Minibinder variants against the bacterial protein ApaG

The target is ApaG: MTGRAPRPERPRWAFSLQPEPVPAQGGDMSTTTTEGIRITVKPAYWPERSAPESGHYAFMYTVEIANVGNLPAQLRSRHWVITDAHGRIEEVRGEGVVGKQPRLEPGERFEYTSWAMLRTAFGSMRGSYALVRPNGLQFDAQIGEFALTLPNALH

The starting design is a 92-residue minibinder: MSEEERQRRRVRRALELLRERYGFSEEEAEELEEELLEVVLENPGILEDFVRQSREFMEPSLKNKSPAEAIREHIELTAWRAGILPLREEEQ

In silico complex, binder last:
């Protein structure tokens, strides 16, 4: 399940088949560490759910939440800020991620994939996760801004 | 009230809103309720995401599909995000 293997081990279903190495480093990926929690996000354009002729652009994003610090933390909630090419902002708040509130011991990580729809071919996302320590202290781990772009933008 | 009954009420309310907006039969609503409930029982927190993303999912899907078909695909995508159903099972 590691992401280091050559491309043949990516199954056609589930992300284990295509845990893409970060193929487009130019601003499509984000990594930010806050208080020992490292958040890495890798977006990808999702053509099967897009309809460009009607202005619908779907993007997948895979998030890795890694505890690289010395204290445990449990994810409680998320806050996403989604900006389209016209500067319109949508905010999404909710408990957990993909219906879960993972608890991360030092050295543990959690990975999930979700999606977002834009009405423009370009945009960006940023945000935070609220986490709690065993003693009840809450902090926000930052999600650094990343671009949502089509894979052939140079065309 | 049992956990299943609690989640069924949440699911039913979500589908009632979708039925008011897009229109589908009561029989279709009953089928979709059972399908969505299965996902929500495995992952109750995912219903919020399902509801929030429904409009954006439905609008492009309705170009080629009935509302019930589009909602079923949305449920399947939601299940995949919840770790319940592989998305690629639907590929030709």
């Amino acid at each position: 399940m590691t992401g280091r293997a050559p491309r043949p081990e990516r199954p056609r279903w589930a992300f284990s088949l295509q845990p893409e190495p970060v193929p487009a480093q130019g601003g499509d990926m984000s990594t930010t560490t806050t208080e020992g929690i490292r958040i890495t996000v890798k977006p990808a354009y999702w053509p099967e759910r897009s309809a460009p002729e009607s202005g619908h652009y779907a993007f997948m994003y895979t998030v890795e939440i890694a505890n690289v610090g010395n204290l445990p933390a449990q994810l409680r909630s998320r806050h996403w800020v989604i900006t389209d090419a016209h500067g319109r902002i949508e905010e999404v708040r909710g408990e957990g991620v993909v219906g879960k509130q993972p608890r991360l011991e030092p050295g543990e990580r959690f990975e999930y994939t979700s999606w977002a729809m834009l009405r423009t071919a370009f945009g960006s996302m940023r945000g935070s996760y609220a986490l709690v320590r065993p003693n009840g202290l809450q902090f926000d781990a930052q999600i650094g801004e990343f671009a949502l772009t089509l894979p052939n933008a140079l065309h | 009230m049992s956990e299943e009954e609690r989640q069924r009420r949440r699911v039913r309310r979500a589908l009632e809103l979708l039925r008011e907006r897009y229109g589908f039969s009561e029989e279709e609503a009953e089928e979709l309720e059972e399908e969505l409930l299965e996902v929500v029982l495995e992952n109750p927190g995912i219903l919020e995401d399902f509801v929030r993303q429904s409009r954006e999912f439905m609008e492009p899907s309705l170009k080629n599909k009935s509302p019930a078909e589009a909602i079923r695909e949305h449920i399947e995508l939601t299940a995949w995000r919840a770790g319940i159903l592989p998305l690629r099972e639907e590929e030709q």

The site spans several ApaG strands, their neighbouring loops and a short helix. At the start, binder residues Q53, F57 and L77, from the third and fourth helices, gather around target W115. Binder N43 and I46 meet the target loop at V98, while binder D49 and E73 form salt bridges with target R78 and R49, respectively.

All structures and outcomes here are computed predictions, not laboratory measurements. Each trial mutates the best design so far, called the template, and mutations always refer to binder residues.

Trial 1 combines D49Q and K63I, and the variant ranks lower than the starting design. D49Q removes the charge that pairs with target R78, while K63I changes a loop residue that only grazes target S54. Losing the salt bridge is a plausible cause, but the variant cannot be placed reliably and the two effects cannot be separated.

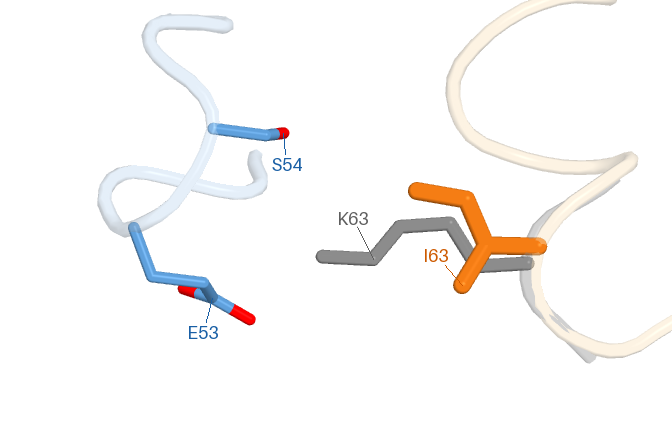
K63I overlaid on the template's pose near target E53 and S54, with the old side chain gray, the new one orange and target residues blue. In every panel, a dashed line is a polar contact in that particular model; a bond that most other predictions lack is treated as absent in the text.

Trial 2 makes N64R, and predicted binding is reduced. Binder N64 lies in a loop with no lasting hold on the target, and the variant's placement is uncertain, so the contacts do not explain the loss.

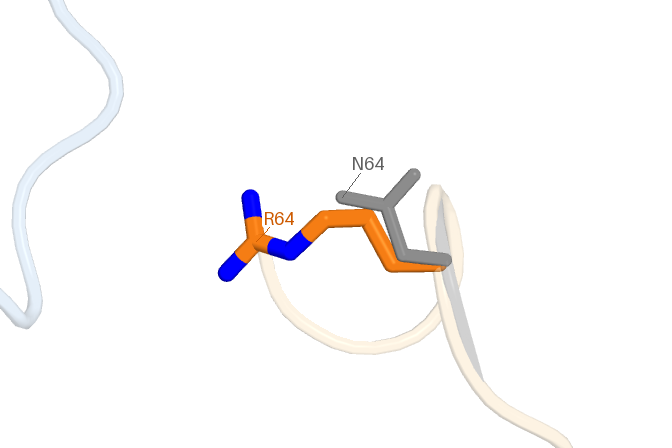
N64R overlaid on the template's pose, with no target residue near enough to draw.

Trial 3 pairs S61E with L85K, and predicted affinity rises sharply. In the third helix, S61 has no stable partner, whereas E61 lies against target R49 and forms a salt bridge with it. Binder loop position 85 makes no steady contact before or after. The new charge pair is the likelier source of the gain, though the mutations arrive together and the pose also shifts. Both enter the template.

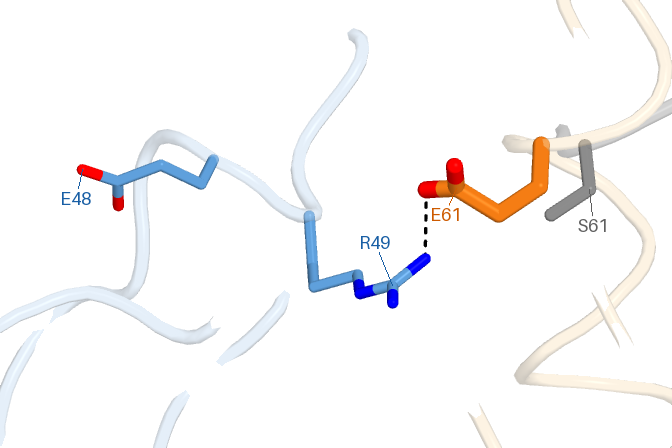
S61E with target E48 and R49.

Trial 4 introduces P60V and N64R, and the variant scores far below the template. Binder P60 rests against target H56 and M117, while N64 has no regular partner. The model finds no dependable arrangement for the variant, and either mutation could be responsible.

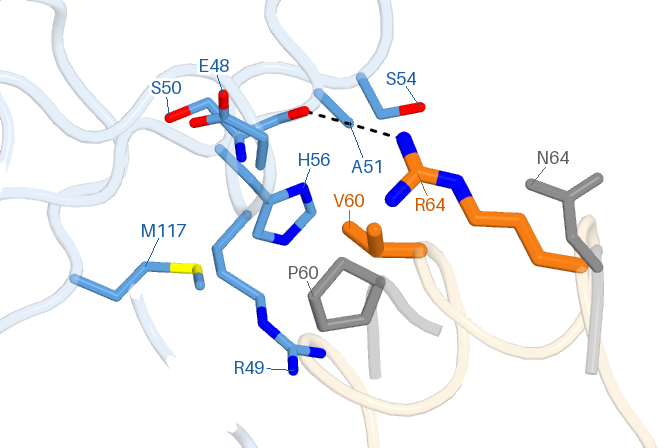
P60V and N64R with target E48, R49, S50, A51, S54, H56 and M117.

Trial 5 makes P60V alone, and it too ranks far lower. This change is therefore enough to unsettle the predicted complex. Proline's ring restricts the backbone as well as touching target H56 and M117, so valine may fail to preserve the shape of this end of the third helix.

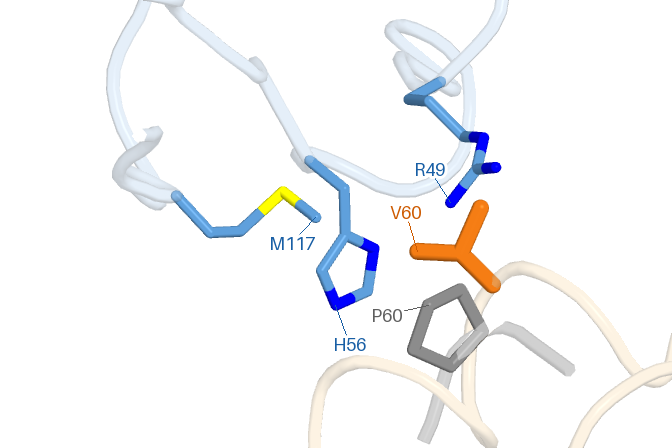
P60V with target R49, H56 and M117.

Trial 6 combines D49E and K63G, and predicted binding is greatly reduced. Glutamate keeps the charge that pairs with target R78 but reaches one carbon farther, and glycine makes the loop near target S54 more flexible. Either could hurt, and no trustworthy pose is available to distinguish them.

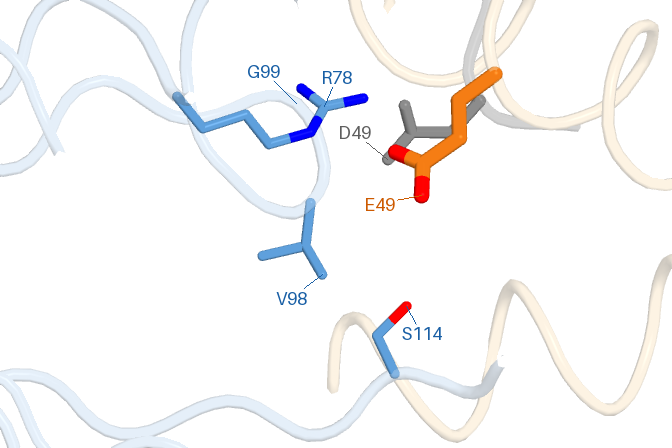
D49E overlaid on the template's pose, with target R78, V98, G99 and S114.

With Q53W and F57Y, trial 7 is much less likely to bind, by the model. In the template, Q53 hydrogen-bonds to target W115, and F57 sits against target W115 and R49. Both replacements are larger and may crowd this patch, although the variant has no well-defined placement to confirm that.

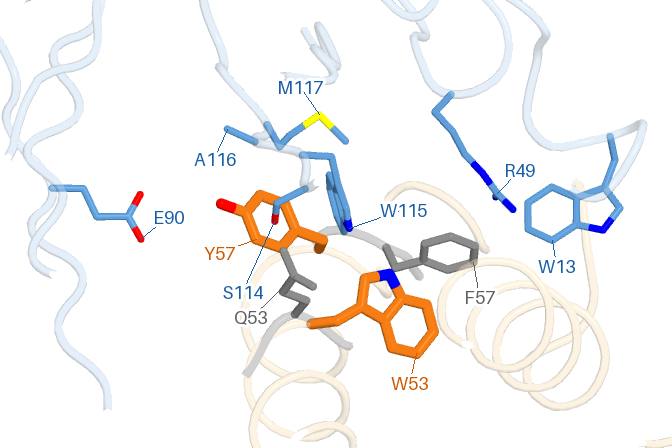
Q53W and F57Y overlaid on the template's pose, with target residues including W13, R49, W115 and M117.

Trial 8 makes G83M, and predicted affinity falls steeply. This loop glycine has no persistent target contact and the variant docks ambiguously, so contacts offer no explanation. The loop may need a backbone shape or a tight space that suits glycine.

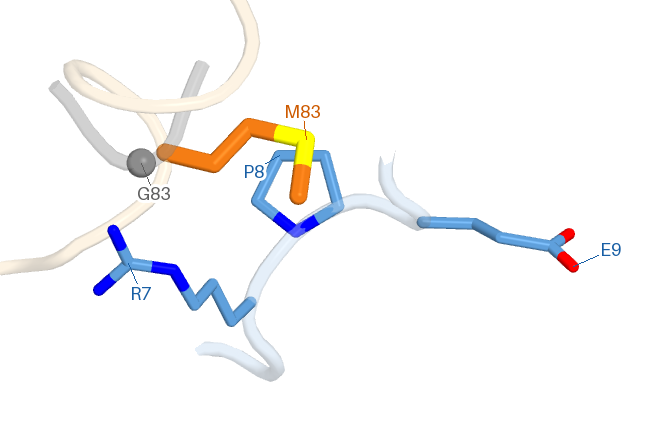
G83M overlaid on the template's pose, with target R7, P8 and E9.

Trial 9 joins N64R with I84V, and the variant ranks higher. Neither loop position has a steady partner beforehand. Now R64 forms a salt bridge with target E53 and V84 brushes target P8, while binder Q53 loses a hydrogen bond to target W115. Since N64R alone lowers the starting design's rank, the gain may depend on I84V or on the mutations adopted in between. Both changes are carried forward.

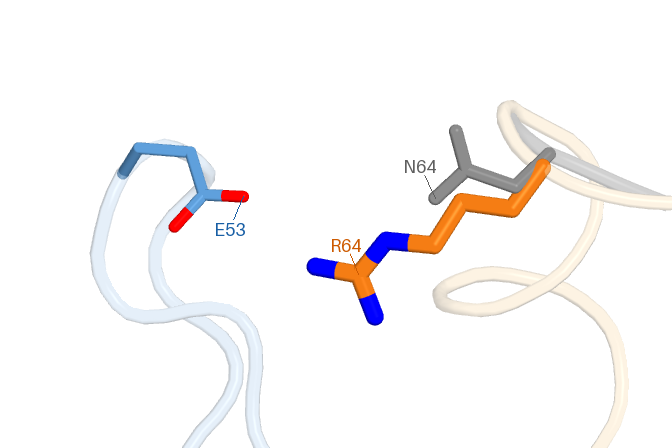
N64R with target E53.

Trial 10 applies I46Q and F57R, and the result scores far below the template. Binder I46 covers target V98, and F57 nestles among target W13, R49 and W115. Both mutations put polar groups into hydrophobic packing, and the new arginine could also repel target R49. These are inferences from the template, since the variant's position is unresolved.

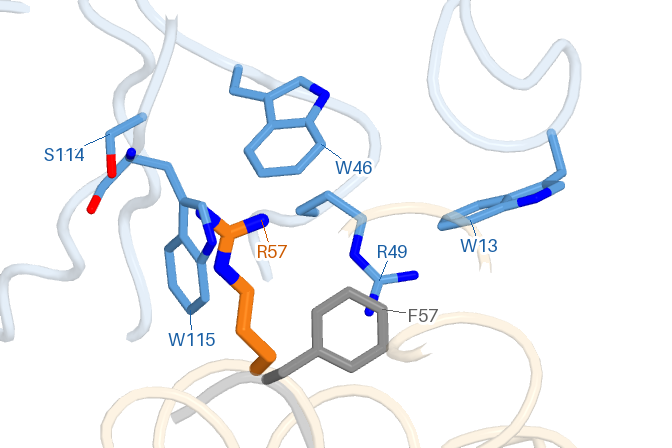
F57R overlaid on the template's pose, with target W13, W46, R49, S114 and W115.

In trial 11, A82Y greatly reduces predicted binding. A82, in the fourth helix, has a backbone hydrogen bond with target K100. Tyrosine could in principle keep such a bond, so the lack of a settled complex may reflect too little room for its ring.

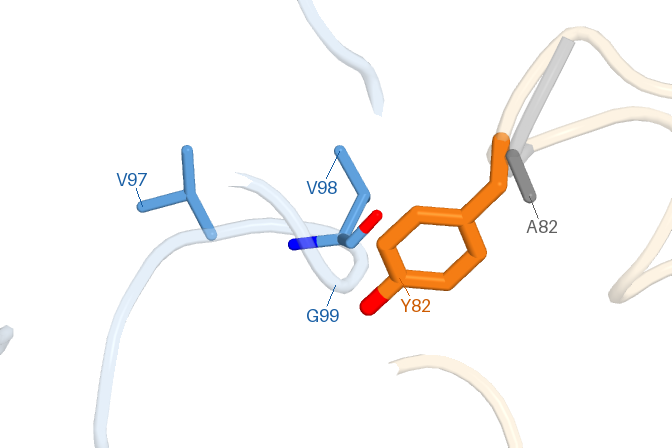
A82Y overlaid on the template's pose, with target V97, V98 and G99.

Trial 12 makes W80D, and the variant ranks far lower. Binder W80 spreads from the fourth helix across target P8, R10, P11, F15, M60 and T113. A small, charged aspartate probably cannot replace that broad surface, and the model no longer places the binder with confidence.

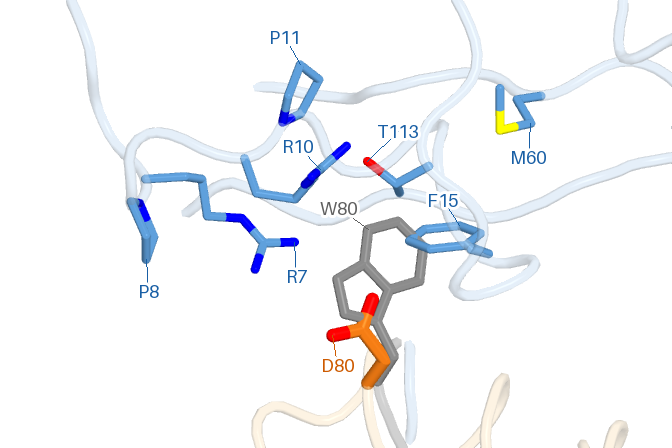
W80D with target R7, P8, R10, P11, F15, M60 and T113.

Trial 13 pairs N43H with L77M, and predicted affinity falls a long way. Binder N43 hydrogen-bonds to the backbone of target V98 and touches G99, while binder L77 fits against target W13 and W46. Histidine may misalign the hydrogen bond, or flexible methionine may fit the tryptophans less well. No reliable pose emerges, and neither mutation is tested alone.

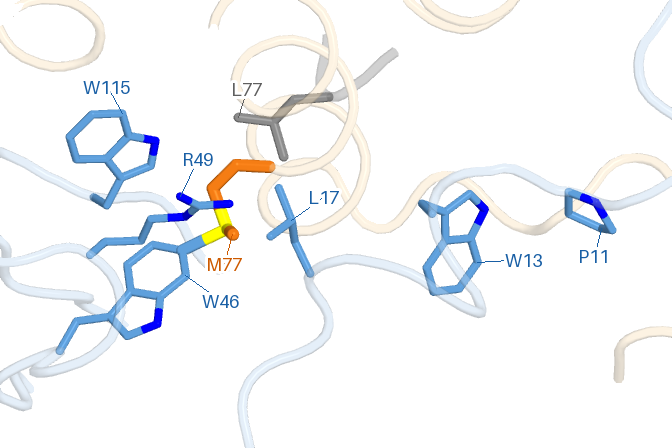
L77M with target P11, W13, L17, W46, R49 and W115.

Trial 14, with F57W and E61F, is far less likely to bind, by the model. The binder adopts a different pose. W57 keeps target R49 but trades target W13 and W115 for M117. F61 lies along target R49, S50 and A51 and cannot form the salt bridge. The added aromatic surface apparently does not make up for what is lost.

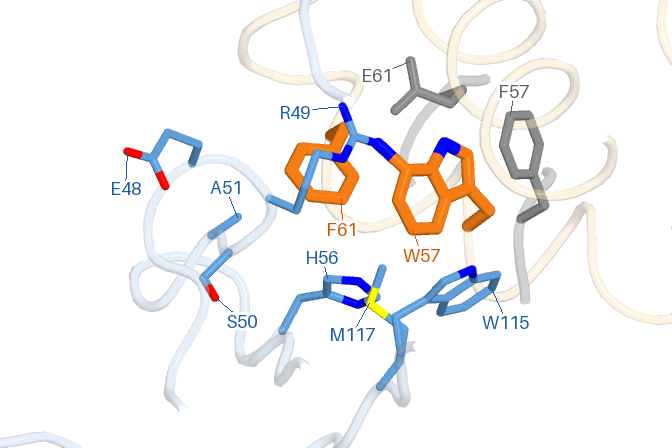
F57W and E61F with target residues including R49, S50, A51, W115 and M117.

Trial 15 combines D49F and R81W, and it scores far below the template. D49F removes the acid facing target R78. R81W replaces a fourth-helix arginine that touches target V98 and S114 and hydrogen-bonds to S114 and the T113 backbone. Lost polar contacts or the bulk of either ring could explain why no convincing complex forms in the model.

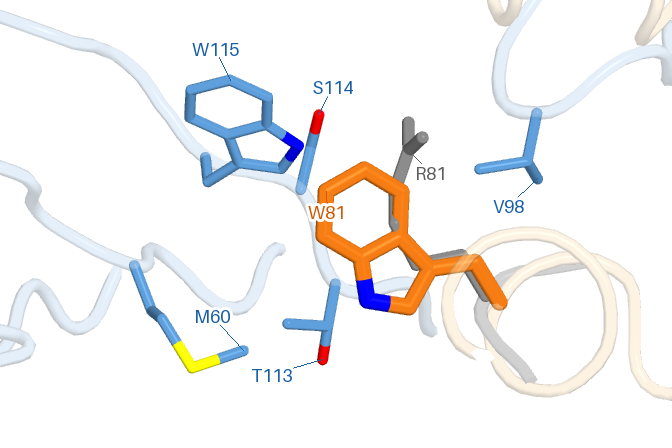
R81W overlaid on the template's pose, with target M60, V98, T113, S114 and W115.

Trial 16 makes R81M, and predicted binding is improved. Methionine gives up the arginine's hydrogen bonds and its contact with target V98, lying instead against target S114 and W115. Nearby, binder Q53 regains its hydrogen bond to target W115, binder L77 reaches the same tryptophan, and binder W80 meets target L17. A slender nonpolar side chain seems to let this whole patch fit more closely. R81M joins the template.

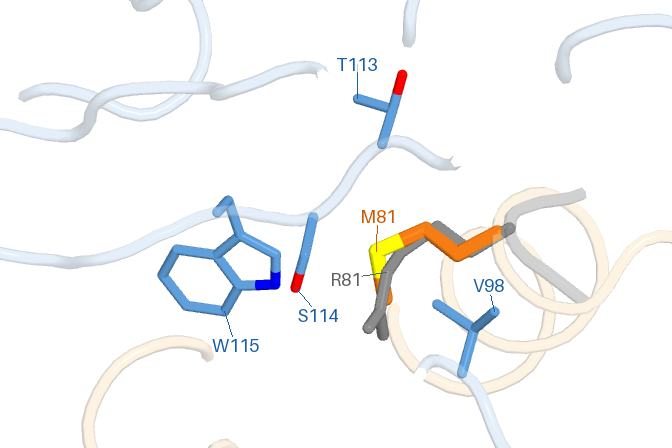
R81M with target V98, T113, S114 and W115.

In trial 17, F57H ranks lower. Histidine keeps the contact with target W115 but loses those with target W13 and R49, suggesting that a smaller, more polar ring fills the space less well. Binder R64 gains a hydrogen bond to the backbone of target S50, apparently too little to compensate.

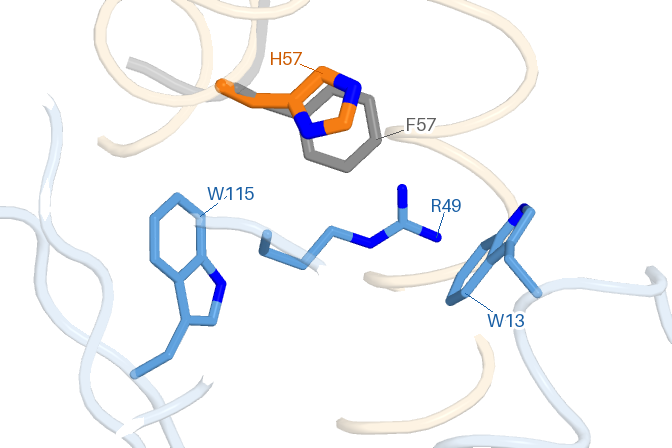
F57H with target W13, R49 and W115.

Trial 18 makes Q53M, and predicted binding is essentially unchanged. Methionine still leans on target W115 but lacks glutamine's hydrogen bonds to it, and binder W80 loses touch with target L17. Packing may matter more here than hydrogen bonding. The template keeps Q53.

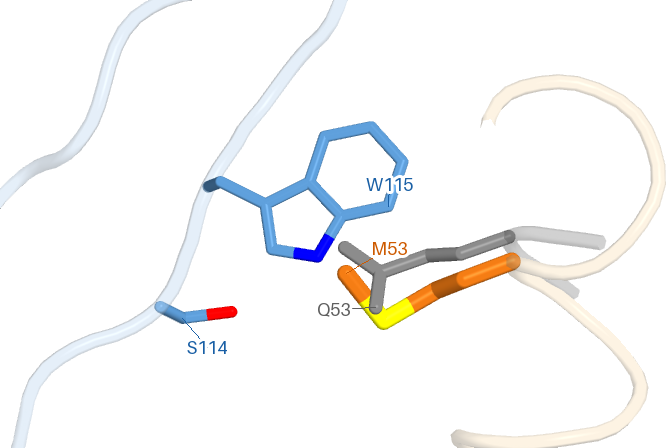
Q53M with target S114 and W115.

The best design is that of trial 16, which carries S61E, N64R, R81M, I84V and L85K, ranks far above the start and has a confidently predicted interface: MSEEERQRRRVRRALELLRERYGFSEEEAEELEEELLEVVLENPGILEDFVRQSREFMEPELKRKSPAEAIREHIELTAWMAGVKPLREEEQ

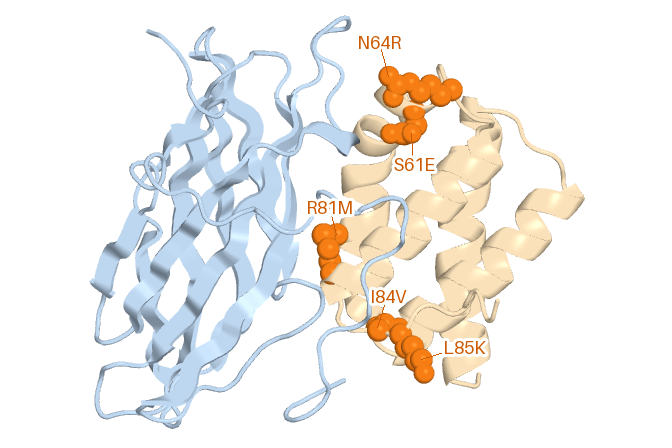
The whole final complex, with the target pale blue, the binder pale orange and side chains that differ from the start as orange spheres.

The predictions favor a closely fitted, largely nonpolar core around target W115 and W13. Binder F57 and L77 touch both tryptophans, M81 lies against target S114 and W115, and W80 spans the target's N-terminal segment and T113. Single mutations support phenylalanine over histidine at binder position 57, tryptophan over aspartate at 80 and methionine over arginine at 81, while position 53 accepts glutamine or methionine.

Around that core, the favored designs have D49 facing target R78, E61 facing target R49, and N43 and I46 against the target's V98 loop, although the evidence for each comes from paired mutations. The value of binder R64, V84 and K85 is less clear. The predictions favor keeping binder P60 beside target H56 and leaving A82 and G83 small. They argue against putting charge into the core, replacing the two acids with uncharged residues, or assuming that a position without target contacts is free to change.